# Side-chain replacements in a nanobody against a Phocaeicola vulgatus protein

## The starting design

The starting design was a 122-residue nanobody (VHH) modeled against a DNA repair and recombination domain protein from Phocaeicola vulgatus, possibly a single domain of it. Binding was never measured; all structures and outcomes here were computed.

Target: MFPGKIKKNKEDTKKVSFRLFKEGMKVKEIAEFRELTTGTISNHLLHYVRTGDIKLQELVDQEKINYITAHLQKFSSLPQGVKEIKEKLGEYTSYDEIRFVFEAYKKHIPA

Starting design: QVQLVESGGGLVQAGGSLRLSCAASGLTSSRYNMGWFRQAPGKEREFVAAIGGSRPTQYADSVKGRFTISRDNSKNTQYLQMNSLKPEDTAVYYCAALVYDPKGGGVARLYWGQGTQVTVSS

Backbone model:
């Protein structure tokens, strides 16, 4: 409950990753340029997937979007997180690809 | 206030070479990374090359083997050596710098130069 205030300076860093992405850098290149992990950069861009400022197709091949989405539709209720989905889908799709698709999926489905 | 000034652009025949420079002034931190982007007429800006501290240099696929990025930290200047130039390299080239806040935990600001024109004639 109390730790949230210490993390506020991270908002500017997400915007930098977004700008670099829109200027043509790939996730791995942004990670190297910013000296951060690819997981961190993916988390930054996830914010903009949620807002719609990044189209899902900019991050994940359409074939993989379709594959992940089809499996999400088979759940009787919305999965609680990406880990549960990853365990079902195996190595064809990465954790980050699933996360991006899942966040877009949630946005288009009534809670 | 941070300023980036590009130089070295111009007109060159295909197969020729140019060397771009980008000098940074007003830096608030000794920790910064630099890169080049370009924008051809009617196209979106695209990444060209980047150089940081201990991390490997990076190049867009379209320029690998032809372009070399370097920096001189004593002058806060980066360079882009462009060899074997092609007409499709014609663009405005922009310098970028990512400058870390000396007091902030990982906070960084992205700065852009005004651009320098490179024109490659066939």
């Amino acid at each position: 409950m109390f730790p949230g205030k210490i993390k506020k300076n991270k908002e500017d860093t997400k915007k930098v990753s977004f700008r670099l992405f829109k200027e043509g850098m790939k996730v791995k290149e942004i990670a190297e340029f910013r000296e951060l992990t690819t997981g961190t950069i993916s988390n930054h861009l996830l914010h903009y997937v949620r807002t719609g400022d990044i189209k899902l197709q900019e991050l994940v091949d359409q074939e993989k979007i379709n594959y992940i989405t089809a499996h999400l539709q088979k759940f009787s209720s919305l999965p609680q997180g990406v880990k549960e989905i990853k365990e079902k889908l195996g190595e064809y799709t990465s954790y980050d690809e699933i996360r991006f698709v899942f966040e877009a999926y949630k946005k288009h489905i009534p809670a | 206030q941070v300023q980036l000034v590009e130089s070295g652009g111009g007109l060159v025949q295909a197969g020729g070479s140019l060397r771009l420079s980008c000098a940074a002034s007003g830096l608030t931190s000794s920790r910064y990374n630099m890169g080049w982007f370009r924008q051809a007429p009617g196209k979106e800006r695209e990444f060209v090359a980047a150089i940081g501290g201990s991390r490997p240099t990076q190049y867009a696929d379209s320029v690998k083997g032809r372009f070399t990025i370097s920096r001189d930290n004593s002058k806060n200047t980066q360079y882009l050596q462009m060899n074997s130039l092609k007409p499709e390299d014609t663009a405005v080239y922009y310098c970028a710098a990512l400058v870390y806040d000396p007091k902030g935990g990982g906070v960084a600001r992205l700065y852009w130069g005004q651009g320098t024109q490179v024109t490659v004639s066939s």

Both chains are numbered sequentially, without an antibody numbering scheme. The binder's N33 (CDR1), A50 (CDR2) and L98 (CDR3) surrounded target F33, while N33, Q58 and Y100 hydrogen-bonded to the target backbone at F33, E29 and R34, respectively. Binder R31, R45 and R55 formed salt bridges with target E35, E23 and E32. The framework's F37, F47 and W112 covered the target around E23, M25 and E29, and CDR3 residues V107 and L110 rested on target N9 and L20.

Each variant was compared with its parent, the best design up to that point.

## Q to I at position 58, L to V at position 98, V to F at position 107

The predicted grip of this variant on the target loosened. In CDR2, I58 lay against target E29 and E32 but could not make glutamine's hydrogen bond. In CDR3, the shorter V98 kept target F33 but lost R34, and F107 met K10 and D12 instead of N9. Lost contacts may have outweighed new ones, and the starting design remained the parent.

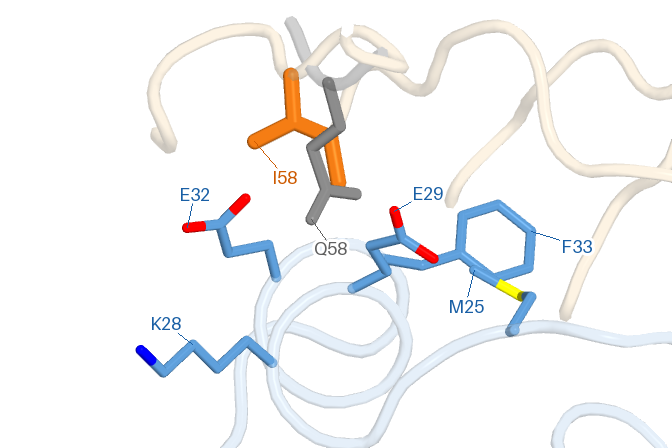
Q to I at position 58 near target E29, E32 and F33, with the old side chain gray, the new one orange and target residues blue. Here and below, any dashes link polar atoms that lie close in one sampled model; the discussion ignores those that don't recur across predictions.

## P to V at position 56, G to D at position 106

For this pair, the model expected binding to fall. Binder P56 had only grazed target E32, and valine made no lasting contact; D106, like the glycine, merely brushed target T13 and R34. Binder R55 stopped packing against E35. Altered loop flexibility is a possible cause, but the contacts explained little.

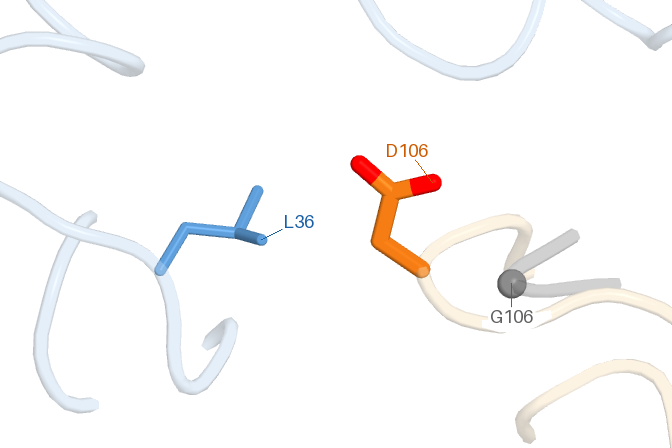
G to D at position 106, with target L36.

## R to D at position 31, N to S at position 33, L to V at position 98

These replacements were a predicted loss for binding, and the variant could not be placed reliably. Aspartate put a negative charge where binder R31 had paired with target E35, while serine and valine shortened side chains that had enclosed target F33. Either effect could have contributed.

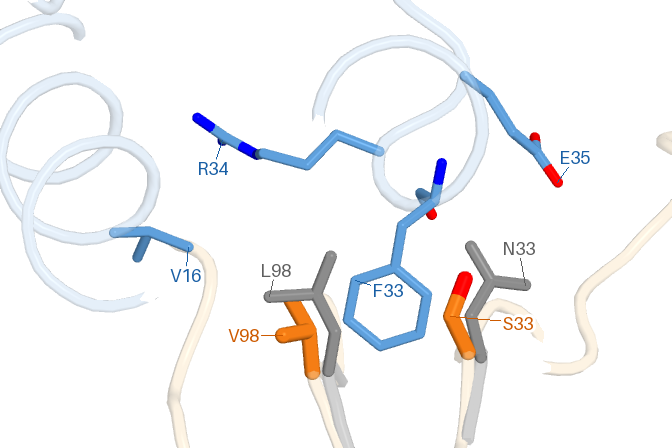
L to V at position 98 and N to S at position 33, laid onto the parent's pose near target F33, R34 and E35.

## R to G at position 31, R to E at position 55

This variant showed reduced binding in the prediction, with no dependable pose. It removed the binder arginines paired with target E35 and E32, and its new glutamate was probably unwelcome beside that acidic patch.

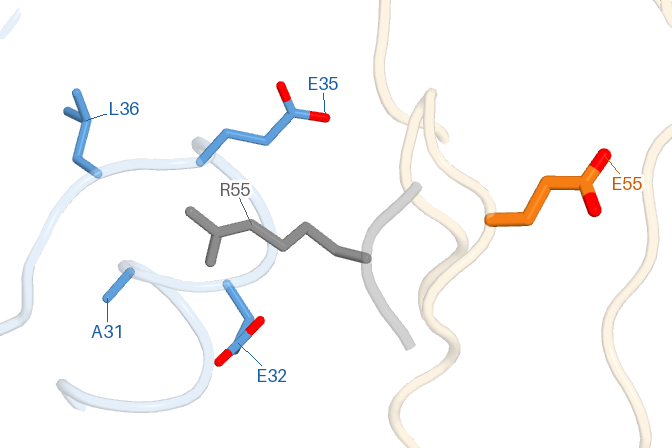
R to E at position 55, laid onto the parent's pose near target E32 and E35.

## G to T at position 106, L to E at position 110

When these CDR3 replacements were modeled, the complex was strongly destabilized and its arrangement became uncertain. Binder G106 had made little contact, but L110 had rested on target L20. Charge against that nonpolar surface was a plausible cause, though the threonine may also have constrained the loop.

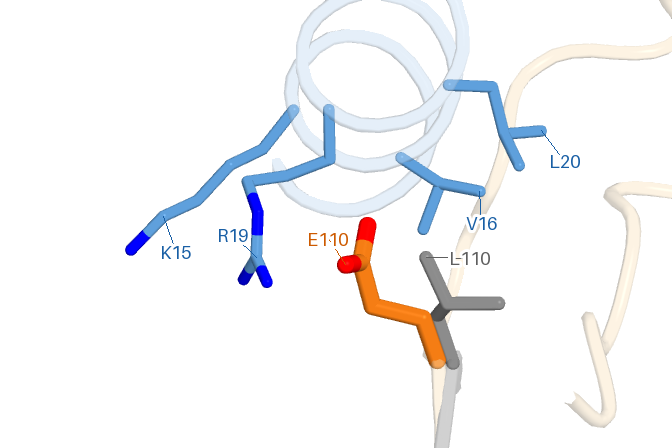
L to E at position 110, laid onto the parent's pose near target V16, R19 and L20.

## A to D at position 50, R to A at position 55, Y to F at position 100

The modeled grip loosened sharply, leaving no trustworthy pose. Aspartate brought charge to a binder position that had touched the ring of target F33, which would be costly to bury. The variant also lacked the arginine paired with target E32 and the hydroxyl of binder Y100, which had bonded to the R34 backbone.

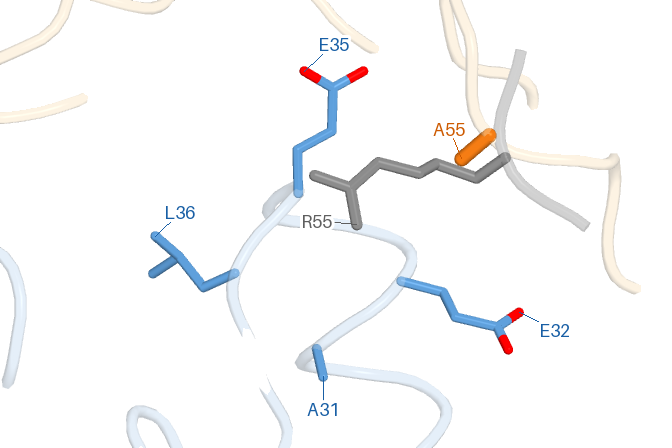
R to A at position 55, near target E32 and E35.

## G to T at position 52, Y to R at position 100

For these replacements, the model expected binding to rise. Binder G52 had made no stable contact, whereas threonine packed against target F33 and E35, and nearby binder S54 gained a hydrogen bond to E35. R100 only skimmed target R34 in this model, without tyrosine's backbone bond. The added CDR2 contacts may explain the gain, although neither replacement was tested alone. This variant became the parent.

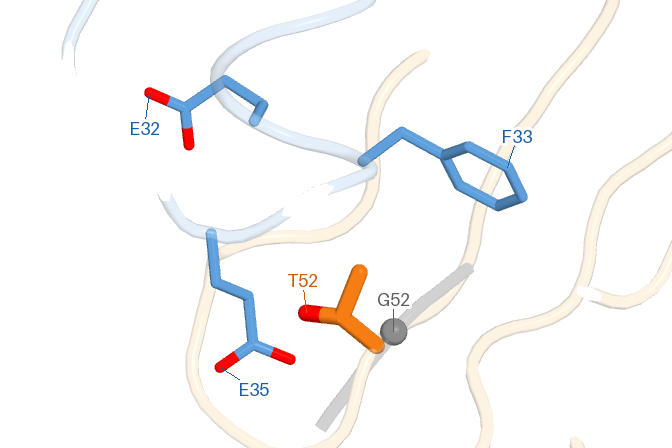
G to T at position 52, near target E32, F33 and E35.

## Q to I at position 58, V to F at position 107, A to V at position 108

This set was a predicted gain for binding and became the parent. Binder I58 gave up the hydrogen bond to target E29 but packed against E29, E32 and F33. V108 settled on target V16, which alanine had scarcely reached, while position 107 had no persistent contact before or after. Added nonpolar packing probably helped. I58 and F107 had also appeared in the first, less favorable variant, so their value could not be separated from their context.

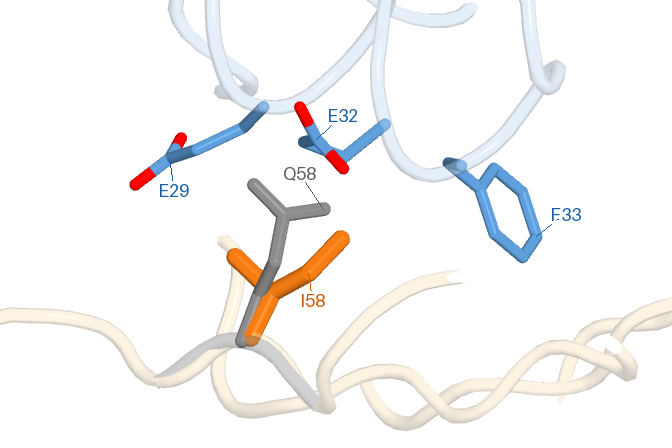
Q to I at position 58 near target E29, E32 and F33, with the old binder laid onto the new pose.

## R to Y at position 55, F to R at position 107

This variant showed essentially unchanged predicted binding and was not adopted. Binder Y55 still lay against target E35 but lost arginine's salt bridge to E32 and its bond to the E35 backbone. Neither residue at 107 engaged the target steadily. The salt bridge thus appeared dispensable here, perhaps because water competes well for exposed charges.

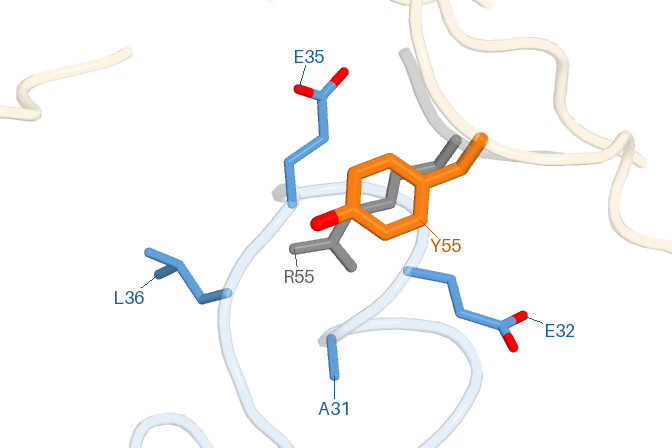
R to Y at position 55, near target E32 and E35.

## R to G at position 55, P to N at position 56, L to V at position 98

When this combination was modeled, the complex was greatly destabilized. Binder G55 and N56 made no sustained contact, and binder N33 lost a hydrogen bond it had acquired to target E35. V98 again kept target F33 but not R34. Unlike tyrosine, glycine left nothing at 55 to cover E35, and it may have loosened CDR2.

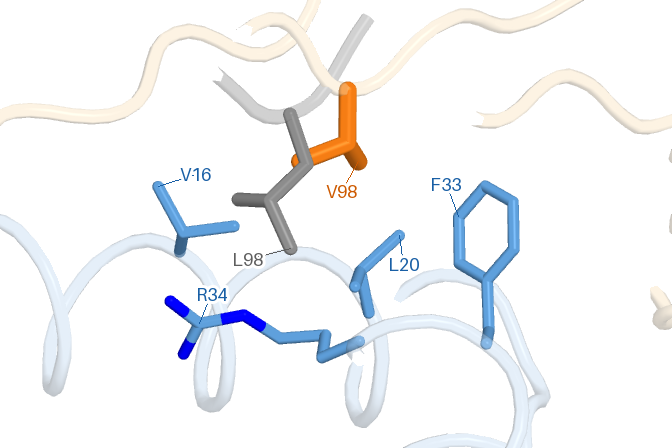
L to V at position 98, near target V16, F33 and R34.

## T to P at position 52, L to R at position 98, R to S at position 100

The predicted grip weakened greatly, and no reliable pose emerged. In the current parent, binder R100 bonded to the target's R34 backbone and paired with E35, which serine was probably too short to do. R98 introduced positive charge beside target F33 and R34, and proline replaced the threonine that had touched F33 and E35.

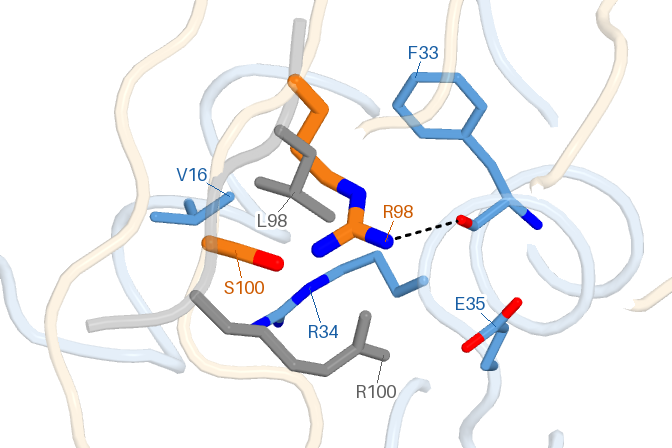
L to R at position 98 and R to S at position 100, near target F33, R34 and E35.

## L to Y at position 98, R to K at position 100

The model expected binding to fall for this pair. Binder Y98 kept leucine's contacts, reached target V16 and hydrogen-bonded to R34. K100 preserved the E35 salt bridge but lost the R34 backbone bond, and binder T52 left target F33. The tyrosine's extra contacts evidently did not ensure a better fit.

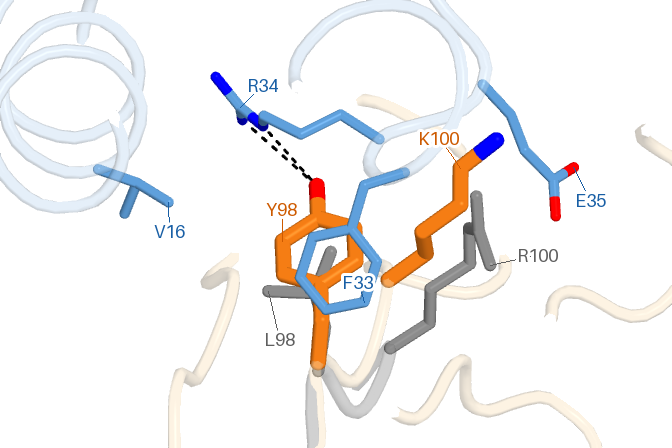
L to Y at position 98 and R to K at position 100 near target F33, R34 and E35, with the old binder laid onto the new pose.

## G to M at position 35, L to Q at position 98, F to I at position 107

These replacements were a computed loss for binding. Binder M35 pressed on target M25 and F33, where glycine had hardly touched F33; Q98 lost target R34, and I107 made only glancing contacts. The pose shifted, adding framework contacts with target E23 and G24 but breaking binder N33's hydrogen bonds and the R55 salt bridge. Methionine's bulk may have displaced the target.

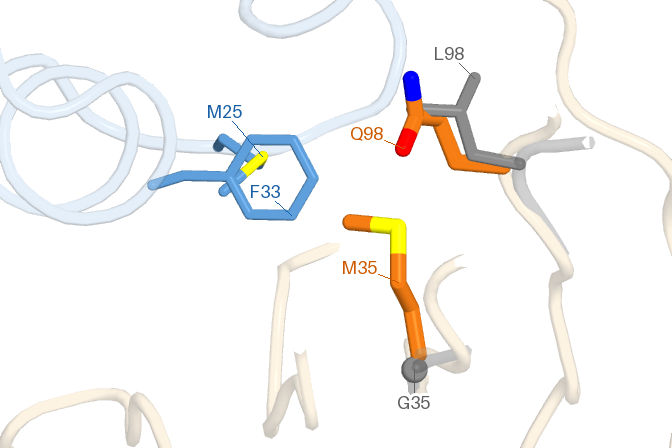
L to Q at position 98 and G to M at position 35 near target M25 and F33, with the old binder laid onto the new pose.

## N to L at position 33, R to Y at position 55, R to S at position 109

This variant showed greatly reduced predicted binding and no credible pose. Y55 had been tolerated earlier, and binder R109 had no regular target contact. Suspicion therefore fell on leucine, whose side chain could not reproduce binder N33's hydrogen bonds to the target's F33 backbone and E35.

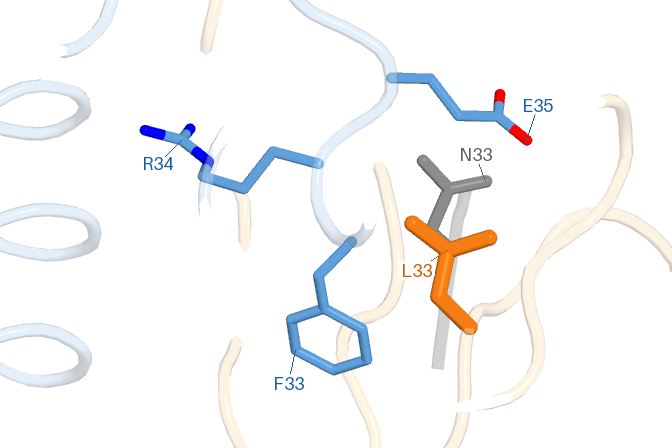
N to L at position 33, near target F33, R34 and E35.

## I to Y at position 58, L to F at position 98

When both aromatic replacements were modeled, the complex was severely destabilized and the binder's placement was unresolved. Binder I58 and L98 had each packed against target F33, so larger, rigid rings may have overcrowded it.

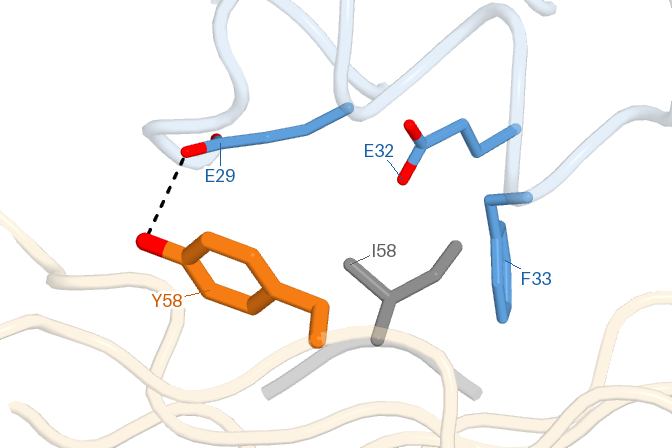
I to Y at position 58, near target E29, E32 and F33.

## P to R at position 56, R to H at position 109

The modeled grip neither tightened nor loosened appreciably, and the parent was kept. Neither new side chain held the target, and the old ones had scarcely done so. Binder T52 lost its contact with target F33, S54 its bond to E35 and R55 its salt bridge to E32, suggesting that these interactions were not essential.

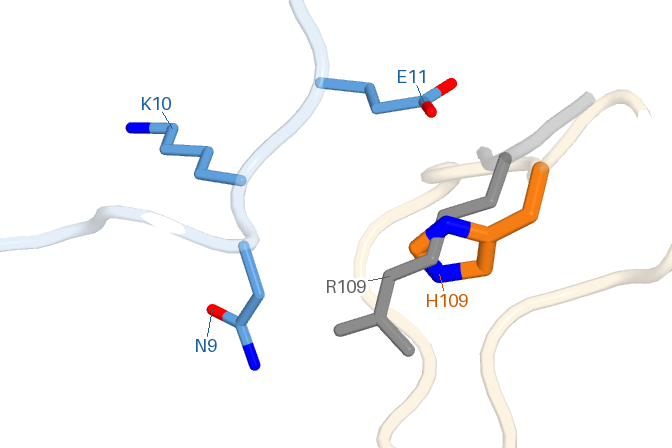
R to H at position 109, near target N9, K10 and E11.

## R to N at position 100, D to Q at position 101, L to F at position 110

For this CDR3 set, the model expected binding to rise, and the variant became the parent. Where binder L110 had packed on target L20 alone, F110 spanned V16, L20 and F33 and made a backbone-to-backbone hydrogen bond with N9. N100 kept the R34 backbone bond but lost the E35 salt bridge, which binder R31 now supplied. Position 101 stayed out of contact.

The framework also adjusted: F37 traded target M25 for L20, F47 left E29, and R45 approached the like-charged R19. Binder T52 slipped off F33. The phenylalanine's broader nonpolar contact was the likeliest benefit, though it was not isolated.

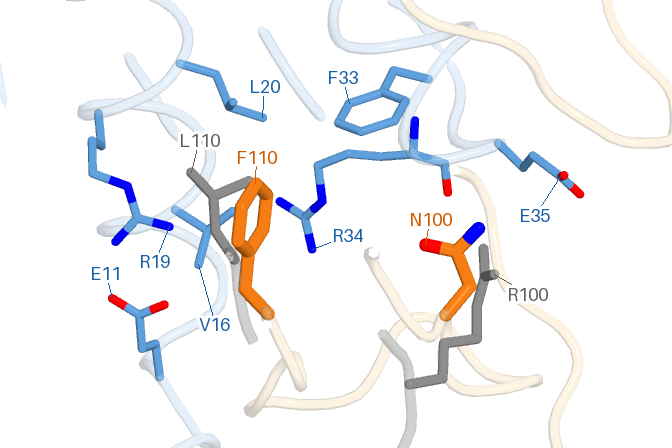
L to F at position 110 and R to N at position 100, near target V16, L20, F33 and R34.

## G to P at position 35, T to P at position 52, L to Y at position 98

This combination was a large predicted loss for binding. Binder P35 and P52 only brushed target M25 and F33, respectively, and Y98 exchanged target R34 for L20. The binder shifted, gaining framework contacts around target E23 to M25 while losing N33's hydrogen bonds and R31's salt bridge. This resembled the shift seen with methionine at 35, although both variants also replaced L98.

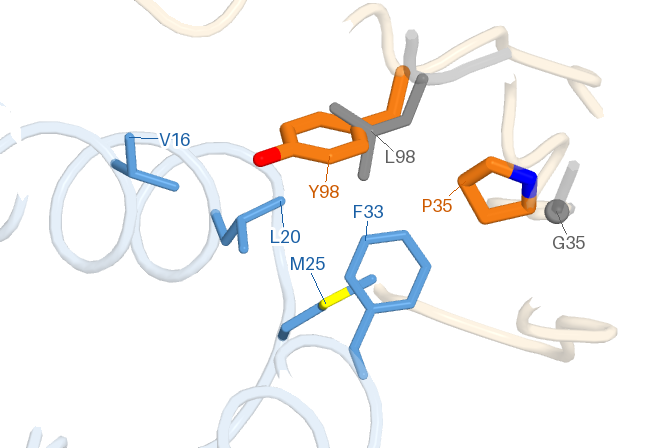
L to Y at position 98 and G to P at position 35 near target L20, M25 and F33, with the old binder laid onto the new pose.

## I to N at position 58, F to A at position 110

This variant showed much weaker predicted binding and could not be positioned with confidence. Alanine removed the binder ring spanning target V16, L20 and F33, and polar asparagine replaced the isoleucine against E29 and F33. Both probably stripped nonpolar cover from target F33.

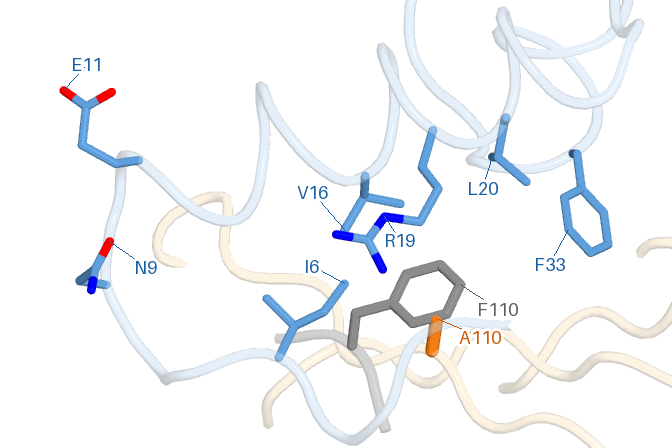
F to A at position 110, near target V16, L20 and F33.

## The resulting design

The best design carried T52, I58, N100, Q101, F107, V108 and F110. Its predicted binding was far better than the starting design's, and its interface was modeled with confidence.

Final design: QVQLVESGGGLVQAGGSLRLSCAASGLTSSRYNMGWFRQAPGKEREFVAAITGSRPTIYADSVKGRFTISRDNSKNTQYLQMNSLKPEDTAVYYCAALVNQPKGGGFVRFYWGQGTQVTVSS

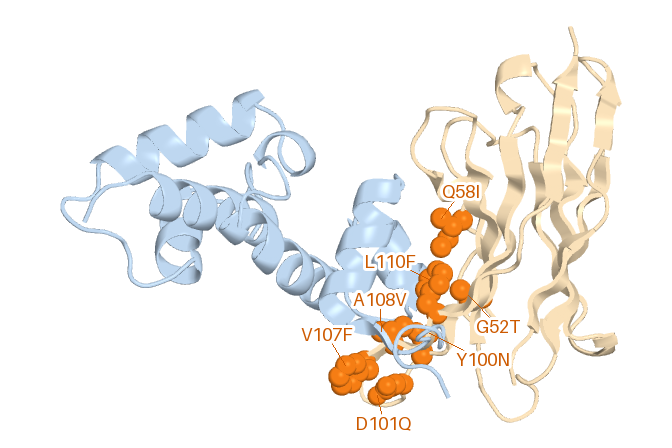
The final complex, with the target pale blue, the binder pale orange and side chains differing from the start as orange spheres.

## What the target wants from a binder

The predictions favored close nonpolar packing on target F33, V16 and L20, supplied by a small A50, aliphatic I58, L98 and V108, and an aromatic F110. Every variant replacing binder L98 fared worse, although each also carried other replacements.

Around this core, they favored hydrogen-bonding side chains at binder positions 33 and 100, directed at the backbone of target F33 and R34, and arginines at 31 and 45 facing E35 and E23. In the best design, the CDR3 backbone at 106, 108 and 110 also bonded to the target's extended stretch at T13, E11 and N9, while framework F37 and F47 covered L20, E23 and M25. Binder positions 56, 107 and 109 appeared more permissive, and 55 accepted tyrosine.

With the caution that replacements were always made in groups, the predictions argued against charge at binder positions 50, 98 and 110, acidic residues facing target E32 and E35, aromatic bulk at 58 and 98, and replacing binder G35. They favored added packing that left binder N33's hydrogen bonds intact.